# Changing a nanobody against Immunity protein 8

The target is Immunity protein 8, from Bacteroidota.

Target sequence: MEDFELWLEFENVDYSGSDVENEFCNIQVDLPDGRHYGINVWTYKFLNSAILQDEKSGNNLNGLYLPSPDLFVRELTRDCIEKVIADILRHGDIENVLNPSVIL

Starting binder, numbered sequentially along the chain: EVQLLESGGGEVQPGGSLRLSCAASGFTFRFYIMSWYRQAPGKQREWVSIIFARGATHYAESVKGRFTISRDNAKNTLYLQMSSLRAEDTAVYYCARVKEWYLEPEDESGIDYWGQGTLVTVKP

Predicted structure:
């Protein structure tokens, strides 16, 4: 289950000047059996940026909470995302690992 | 209180242009995928275009090359620039916030909030 195709939003926009360790984007994973997954991805560093933005704008009770993305990664690069998705698929289907698989 | 308020609809001659706007409030607009849908009289609501949080865009084949989706994150506003309008573009146009998505959505099941719509009429 490591045969997949990726659409990466950052390859389809002007990404010049971006800090790949402090960013967010959307990706799509297409599996050979026809399943597709739209995944919201943040870097670890971007979480703090998102909190500060909500505090400044007043959203989510001035940053008291935020709805989480589907996936955190260290950096938004094709190499990183390919490795991460491949590893997730070795542990199970995407919906079992990223969604209710956080059963703890 | 998520609110999506469309404006800019009206009557236009074939070949004409309109710009639709959608004012968004009650959420962190710049992080959300946004979309336009339309519903012609007596028809199912259909996807028109999608814009991702970082600005990537995708279009239904029927509008490609004639419509341009854009966003202004500083103004919390989504836009649809429509050009070369045809009678078959007559519809109520809806702003939509996307919760679950894929590049070419086949239905509206991934939408969690809708605007009230704005009517576009292209004269025969």
């Amino acid at each position: 289950m490591e045969d997949f195709e990726l659409w990466l939003e950052f390859e389809n926009v002007d990404y010049s000047g971006s800090d790949v360790e402090n960013e967010f984007c959307n990706i799509q994973v297409d599996l050979p059996d026809g399943r597709h997954y739209g995944i919201n991805v943040w870097t670890y560093k971007f979480l703090n940026s998102a909190i500060l933005q909500d505090e400044k704008s007043g959203n989510n009770l001035n940053g008291l909470y935020l709805p989480s993305p589907d996936l955190f990664v260290r950096e938004l690069t094709r190499d990183c995302i390919e490795k991460v998705i491949a590893d997730i698929l070795r542990h199970g289907d995407i919906e079992n690992v990223l969604n209710p698989s956080v059963i703890l | 209180e998520v609110q999506l308020l469309e404006s800019g609809g009206g009557e236009v001659q074939p070949g004409g242009s309109l710009r639709l706007s959608c004012a968004a409030s009650g959420f962190t607009f710049r992080f959300y995928i946004m979309s336009w849908y339309r519903q012609a009289p007596g028809k199912q609501r259909e996807w028109v275009s999608i814009i991702f949080a970082r600005g990537a865009t995708h279009y239904a084949e029927s509008v490609k090359g004639r419509f341009t989706i854009s966003r202004d994150n500083a103004k919390n506003t989504l836009y649809l620039q429509m050009s070369s309008l045809r009678a078959e573009d007559t519809a109520v146009y809806y702003c939509a916030r996307v919760k679950e998505w894929y590049l070419e959505p086949e239905d509206e099941s991934g939408i969690d909030y809708w605007g009230q719509g704005t009517l576009v009429t292209v004269k025969p």

All structures and binding effects here are predicted, not measured.

## Threonine in place of Phe27, leucine in place of Ile33 and Phe52

In the starting design, the first reference, binder Phe27 grazes target Asn59, Ile33 rests on target Asn26, and Phe52 covers target Trp7, Glu9 and Asn26. Does this variant bind more tightly?

Result: No; predicted binding is weaker. No reliable pose emerges, so contacts cannot explain the loss.

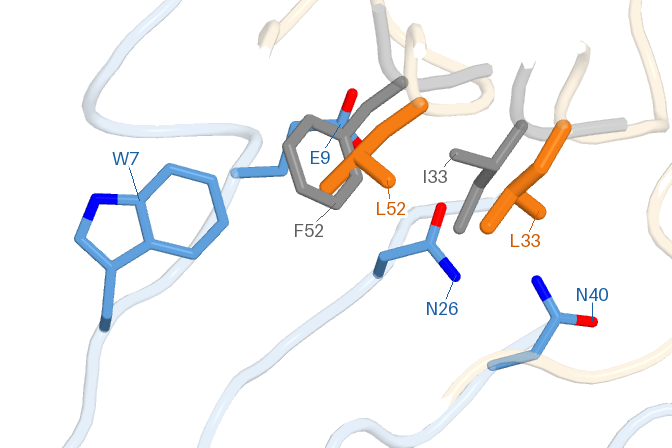
Leucine in place of binder Phe52 and Ile33 (old side chains gray, new orange), with target Trp7, Glu9, Asn26 and Asn40 in blue. The close-ups each come from a single predicted structure, whose polar contacts are dashed; the text counts only contacts that most of the models share.

## Leucine in place of Phe52, tyrosine in place of Ala53, glutamine in place of Tyr102

Binder Phe52 covers target Trp7, Glu9 and Asn26. Ala53 meets target Phe24 and Glu9, and Tyr102 brushes target Gln28. Do these changes improve binding, or are they a liability?

Result: Neither; they are predicted to be neutral and are dropped. Leu52 keeps the same partners, Tyr53 adds contacts including a hydrogen bond to target Asn40, and Gln102 grazes target Ile103. Binder Arg54 loses target Phe24, possibly offsetting the gains.

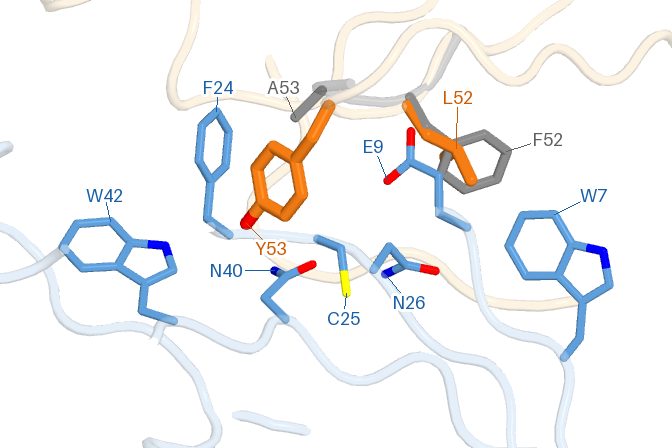
Tyrosine in place of binder Ala53 and leucine in place of Phe52, with target Trp7, Phe24 and Asn40.

## Histidine in place of Arg54

Binder Arg54, in CDR2, lies against target Glu9, Phe24 and Cys25 and forms a salt bridge with Glu23. Could you say whether the variant attaches better?

Result: No, it is predicted to attach less well, with no dependable pose. Histidine's rigid, polar ring may fit poorly where arginine's flexible chain lies.

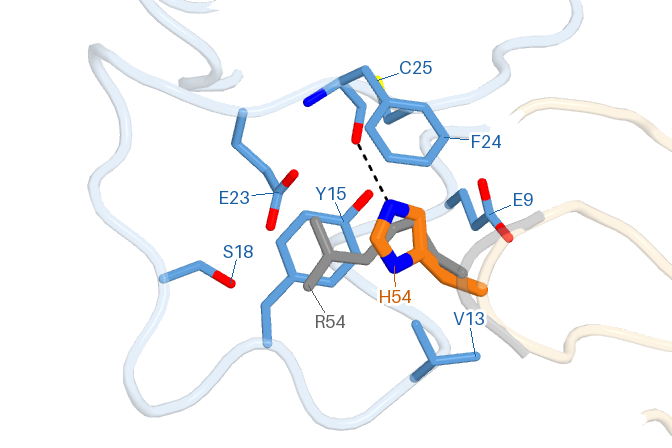
Histidine in place of binder Arg54, with target Glu9, Glu23 and Phe24.

## Tyrosine in place of Phe31 and Phe52, glycine in place of Leu103

Binder Phe31 sits against target Phe24, Phe46 and Ala50. Phe52 and Leu103 share target Trp7, and Leu103 also holds target Gln28. Does this variant bind more tightly than the reference?

Result: No; computed binding is weaker and the pose uncertain. Burying hydroxyls or removing leucine's nonpolar bulk could be responsible.

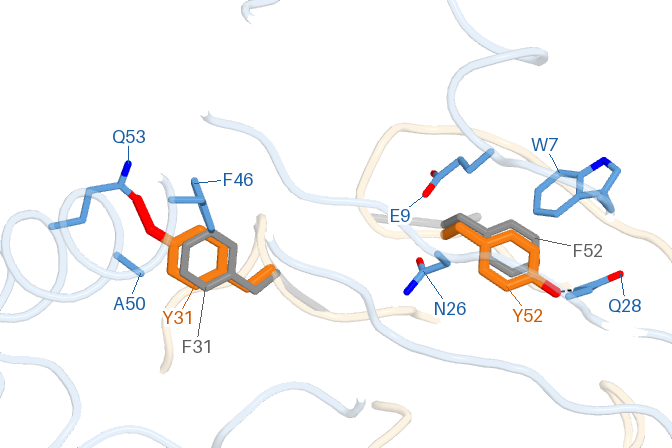
Tyrosine in place of binder Phe31 and Phe52, with target Trp7, Phe46 and Ala50.

## Serine in place of Ile33, methionine in place of Phe52

Both original binder residues touch target Asn26, with Phe52 also covering target Trp7 and Glu9. Is this pair an improvement or a liability?

Result: It is a large predicted liability, and the binder cannot be placed reliably. Losing a branched side chain and a ring together may undo their shared packing surface.

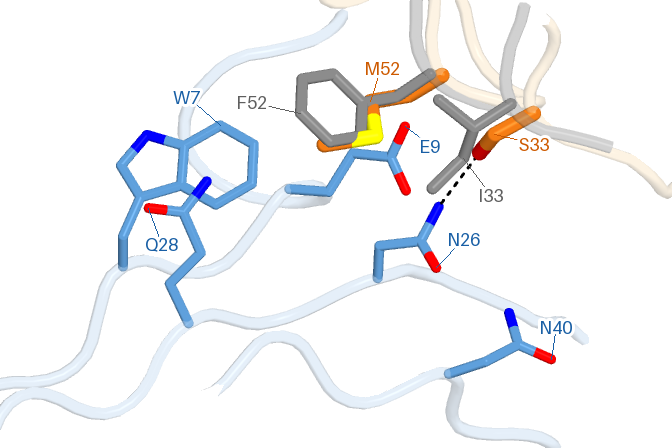
Methionine in place of binder Phe52 and serine in place of Ile33, with target Trp7, Glu9 and Asn26.

## Isoleucine in place of Thr28, glycine in place of Arg30, tyrosine in place of Phe52

Binder Thr28 hydrogen-bonds to target Asp54, Arg30 skims target Phe24, Phe46 and Gln53, and Phe52 covers the patch around target Trp7. Does the binder now attach better?

Result: No, it is expected to attach less well. The pose is unresolved, though isoleucine's lack of a hydrogen-bonding hydroxyl may contribute.

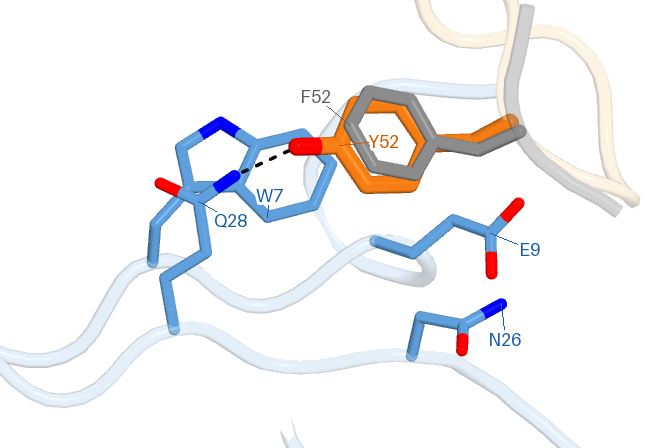
Tyrosine in place of binder Phe52, with target Trp7, Glu9, Asn26 and Gln28.

## Serine in place of Thr28, threonine in place of Phe52

Binder Thr28 bonds to target Asp54, while Phe52 presses against target Trp7, Glu9 and Asn26. Does this variant bind more tightly?

Result: No, predicted binding is essentially unchanged, and the reference stays. Ser28 preserves the hydrogen bond, and Thr52 forms one with target Glu9, perhaps compensating for the lost ring.

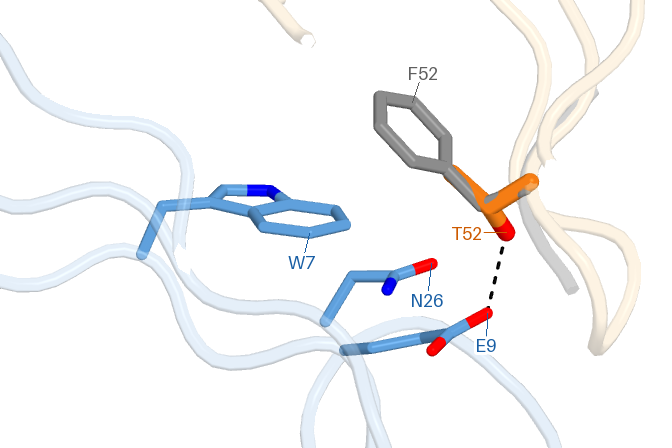
Threonine in place of binder Phe52, with target Trp7, Glu9 and Asn26.

## Valine in place of Ala56

Binder Ala56, in CDR2, nestles against target Trp7 and Glu9. Does valine improve binding, or is it a liability?

Result: It is a predicted liability, leaving no trustworthy pose. The space may accept a methyl group but not a branched side chain.

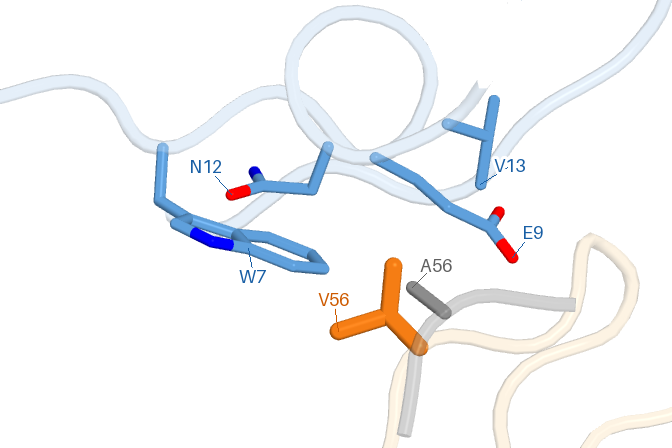
Valine in place of binder Ala56, with target Trp7, Glu9, Asn12 and Val13.

## Phenylalanine in place of Thr28, histidine in place of Ile33

In the binder's CDR1, Thr28 bonds to target Asp54 and Ile33 leans on target Asn26. Could you say whether this variant attaches better?

Result: No, modelled attachment is far poorer, with no settled pose. Either ring might crowd a site that suits smaller residues.

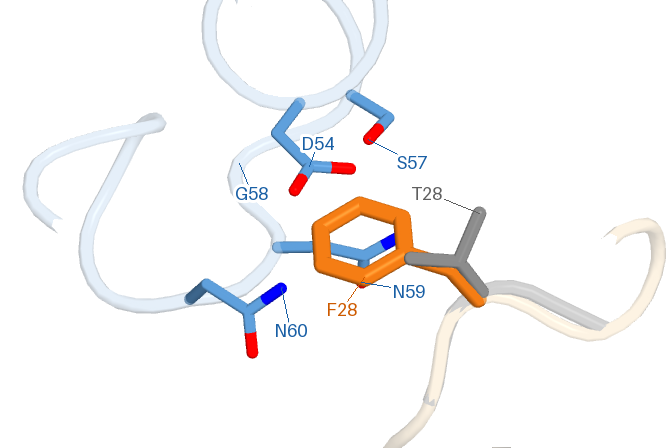
Phenylalanine in place of binder Thr28, laid onto the reference's pose, with target Asp54, Asn59 and Asn60.

## Valine in place of Ile33

Binder Ile33 rests on target Asn26, and valine is one carbon shorter. Does this variant bind more tightly?

Result: Yes, it is predicted to bind more tightly and becomes the reference. Val33 only brushes target Asn26, but the backbone of binder Ala53 gains a hydrogen bond to that residue. Less bulk may let CDR2 settle closer.

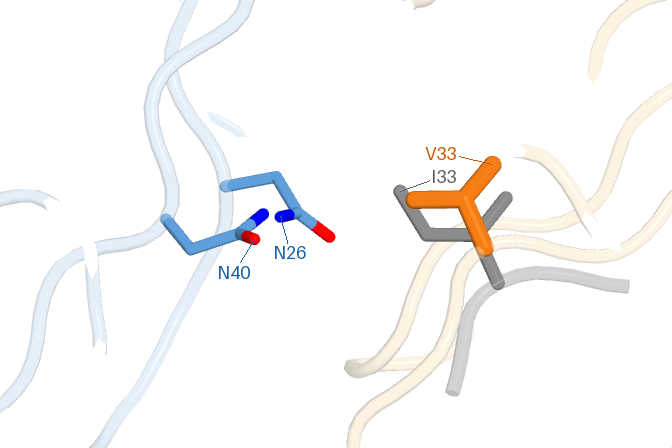
Valine in place of binder Ile33, with target Asn26 and Asn40.

## Glycine in place of Tyr102

In the new reference, binder Tyr102, in CDR3, lies against target His36. Is glycine an improvement or a liability?

Result: It is a computed liability. Gly102 only skims target His36, Tyr37 and Gly38, and binder Leu103 loses target Trp7. Beyond removing a ring, glycine may make the loop too flexible.

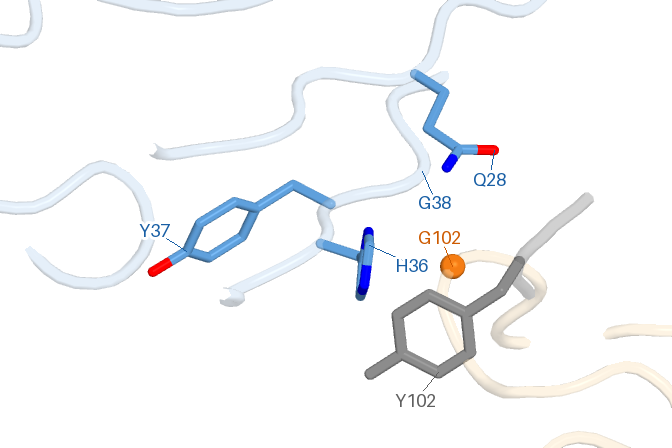
Glycine in place of binder Tyr102, with target His36, Tyr37 and Gly38.

## Threonine in place of Phe52

Binder Phe52 still covers target Trp7, Glu9 and Asn26. Does the binder attach better with this change alone?

Result: No, predicted attachment is about as before, so Phe52 stays. Thr52 touches target Trp7 and Asn26 and hydrogen-bonds to Glu9, apparently an even trade for aromatic bulk.

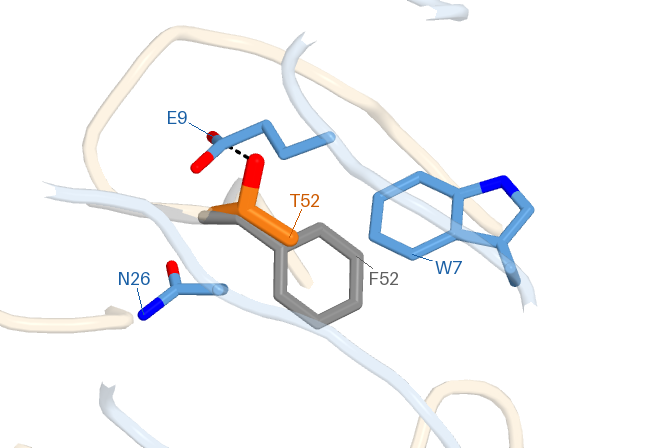
Threonine in place of binder Phe52, with target Trp7, Glu9 and Asn26.

## Leucine in place of Ala53

Binder Ala53 touches target Phe24, and its backbone bonds to target Asn26. Does the leucine variant bind more tightly?

Result: Yes, computed binding is tighter, and the change is carried forward. Leu53 lies against target Phe24 and Asn26 and adds a backbone hydrogen bond to target Glu9. Its larger hydrophobic side chain probably fills space that alanine leaves empty.

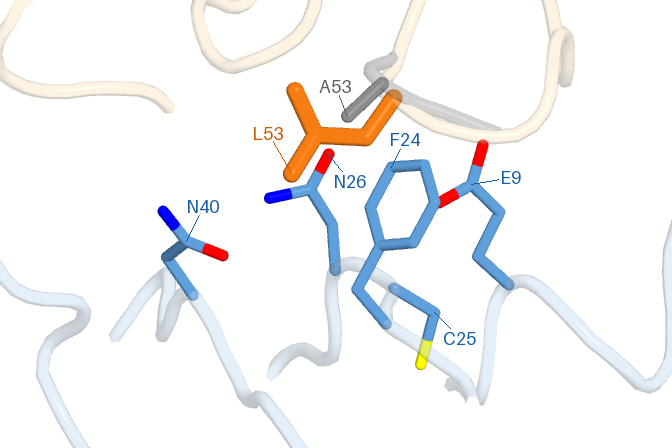
Leucine in place of binder Ala53, with target Glu9, Phe24 and Asn26.

## Histidine in place of Glu100

Binder Glu100, in CDR3, rests against target Ser101. Does histidine improve binding, or is it a liability?

Result: Neither; it is predicted to be neutral and is not kept. His100 barely reaches that serine, suggesting the contact matters little.

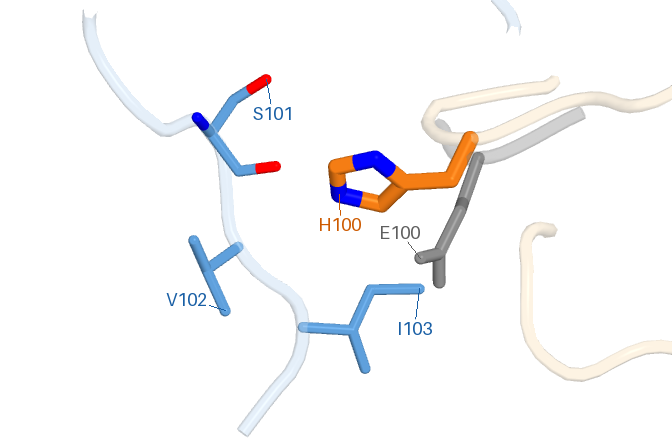
Histidine in place of binder Glu100, with target Ser101, Val102 and Ile103.

## Glutamine in place of Thr28, valine in place of Arg54, asparagine in place of Tyr102

Binder Thr28 now bonds to target Asn60, and Tyr102 meets target His36. Arg54 lies along target Glu9, Val13, Phe24 and Cys25 and pairs with Glu23. Could you say whether this variant attaches better?

Result: Yes, it is predicted to attach better and becomes the reference. Val54 keeps target Glu9, Val13 and Phe24 without the salt bridge, while Gln28 and Asn102 make only glancing contacts. The pose shifts, and the backbone of binder Phe31 bonds to target Asn40. This reseating may explain the gain, which cannot be assigned to one change.

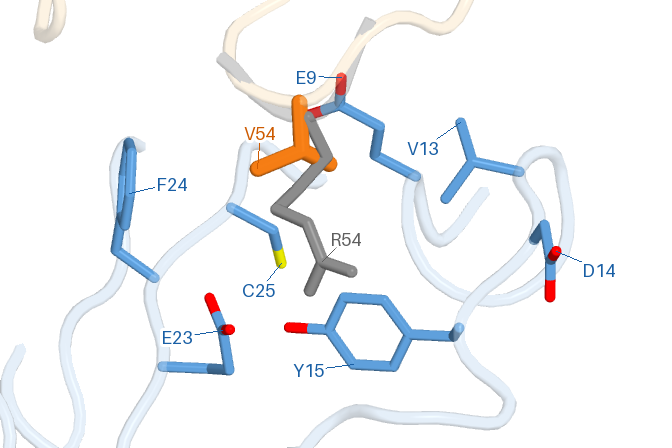
Valine in place of binder Arg54, with target Glu9, Val13, Glu23 and Phe24.

## Threonine in place of Gln28, isoleucine in place of Val54

Binder Gln28 skims target Asp54, Asn60, Leu66 and Pro67, and Val54 touches target Glu9, Val13 and Phe24. Does this variant bind more tightly?

Result: Yes, predicted binding is tighter, and both changes are kept. Thr28 regains its hydrogen bond to target Asn60, and Ile54 extends to target Phe10 and Cys25. The restored hydroxyl, fuller hydrophobic packing, or both may be responsible.

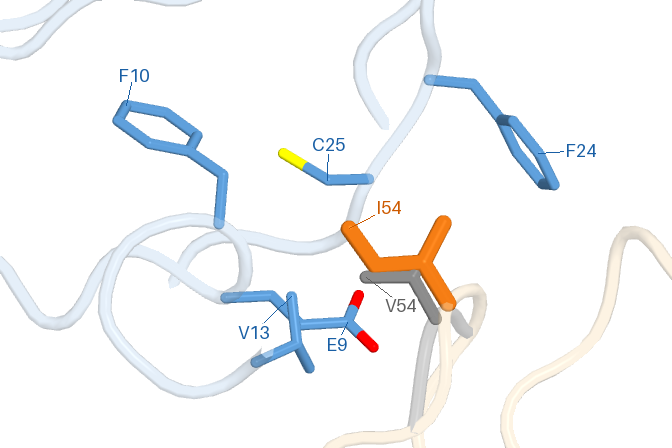
Isoleucine in place of binder Val54, with target Phe10, Val13, Phe24 and Cys25.

## What does this target want from a binder?

The best design has valine in place of Ile33, leucine in place of Ala53, isoleucine in place of Arg54 and asparagine in place of Tyr102. It is predicted to bind far better than the start, with a confidently modelled interface.

Final sequence: EVQLLESGGGEVQPGGSLRLSCAASGFTFRFYVMSWYRQAPGKQREWVSIIFLIGATHYAESVKGRFTISRDNAKNTLYLQMSSLRAEDTAVYYCARVKEWNLEPEDESGIDYWGQGTLVTVKP

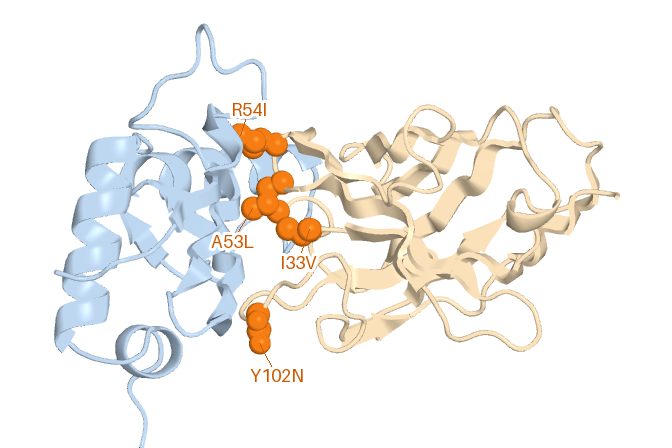
The whole final complex, target pale blue and binder pale orange, with side chains that differ from the start as orange spheres.

The predictions favor a CDR2 whose backbone, at binder positions 53 to 56, hydrogen-bonds to target Glu9. They favor aliphatic side chains at 53 and 54 around target Phe24, with no need for a salt bridge to Glu23. Nearby, binder position 33 suits valine, 56 suits alanine, and 52 accepts phenylalanine or threonine against target Trp7.

In CDR1, the favored design keeps a small hydroxyl side chain at 28, Arg30 paired with target Asp54, and Phe31 among target Phe24, Trp42 and Phe46. In CDR3, binder Trp101 ends up against target Ile94 and Leu98, though no variant tests it.

The predictions disfavor histidine at binder position 54, valine at 56 and glycine at 102. Leucine, serine or histidine at 33 and tyrosine or methionine at 52 also merit caution, but they appear only alongside other changes, so their individual cost is unknown.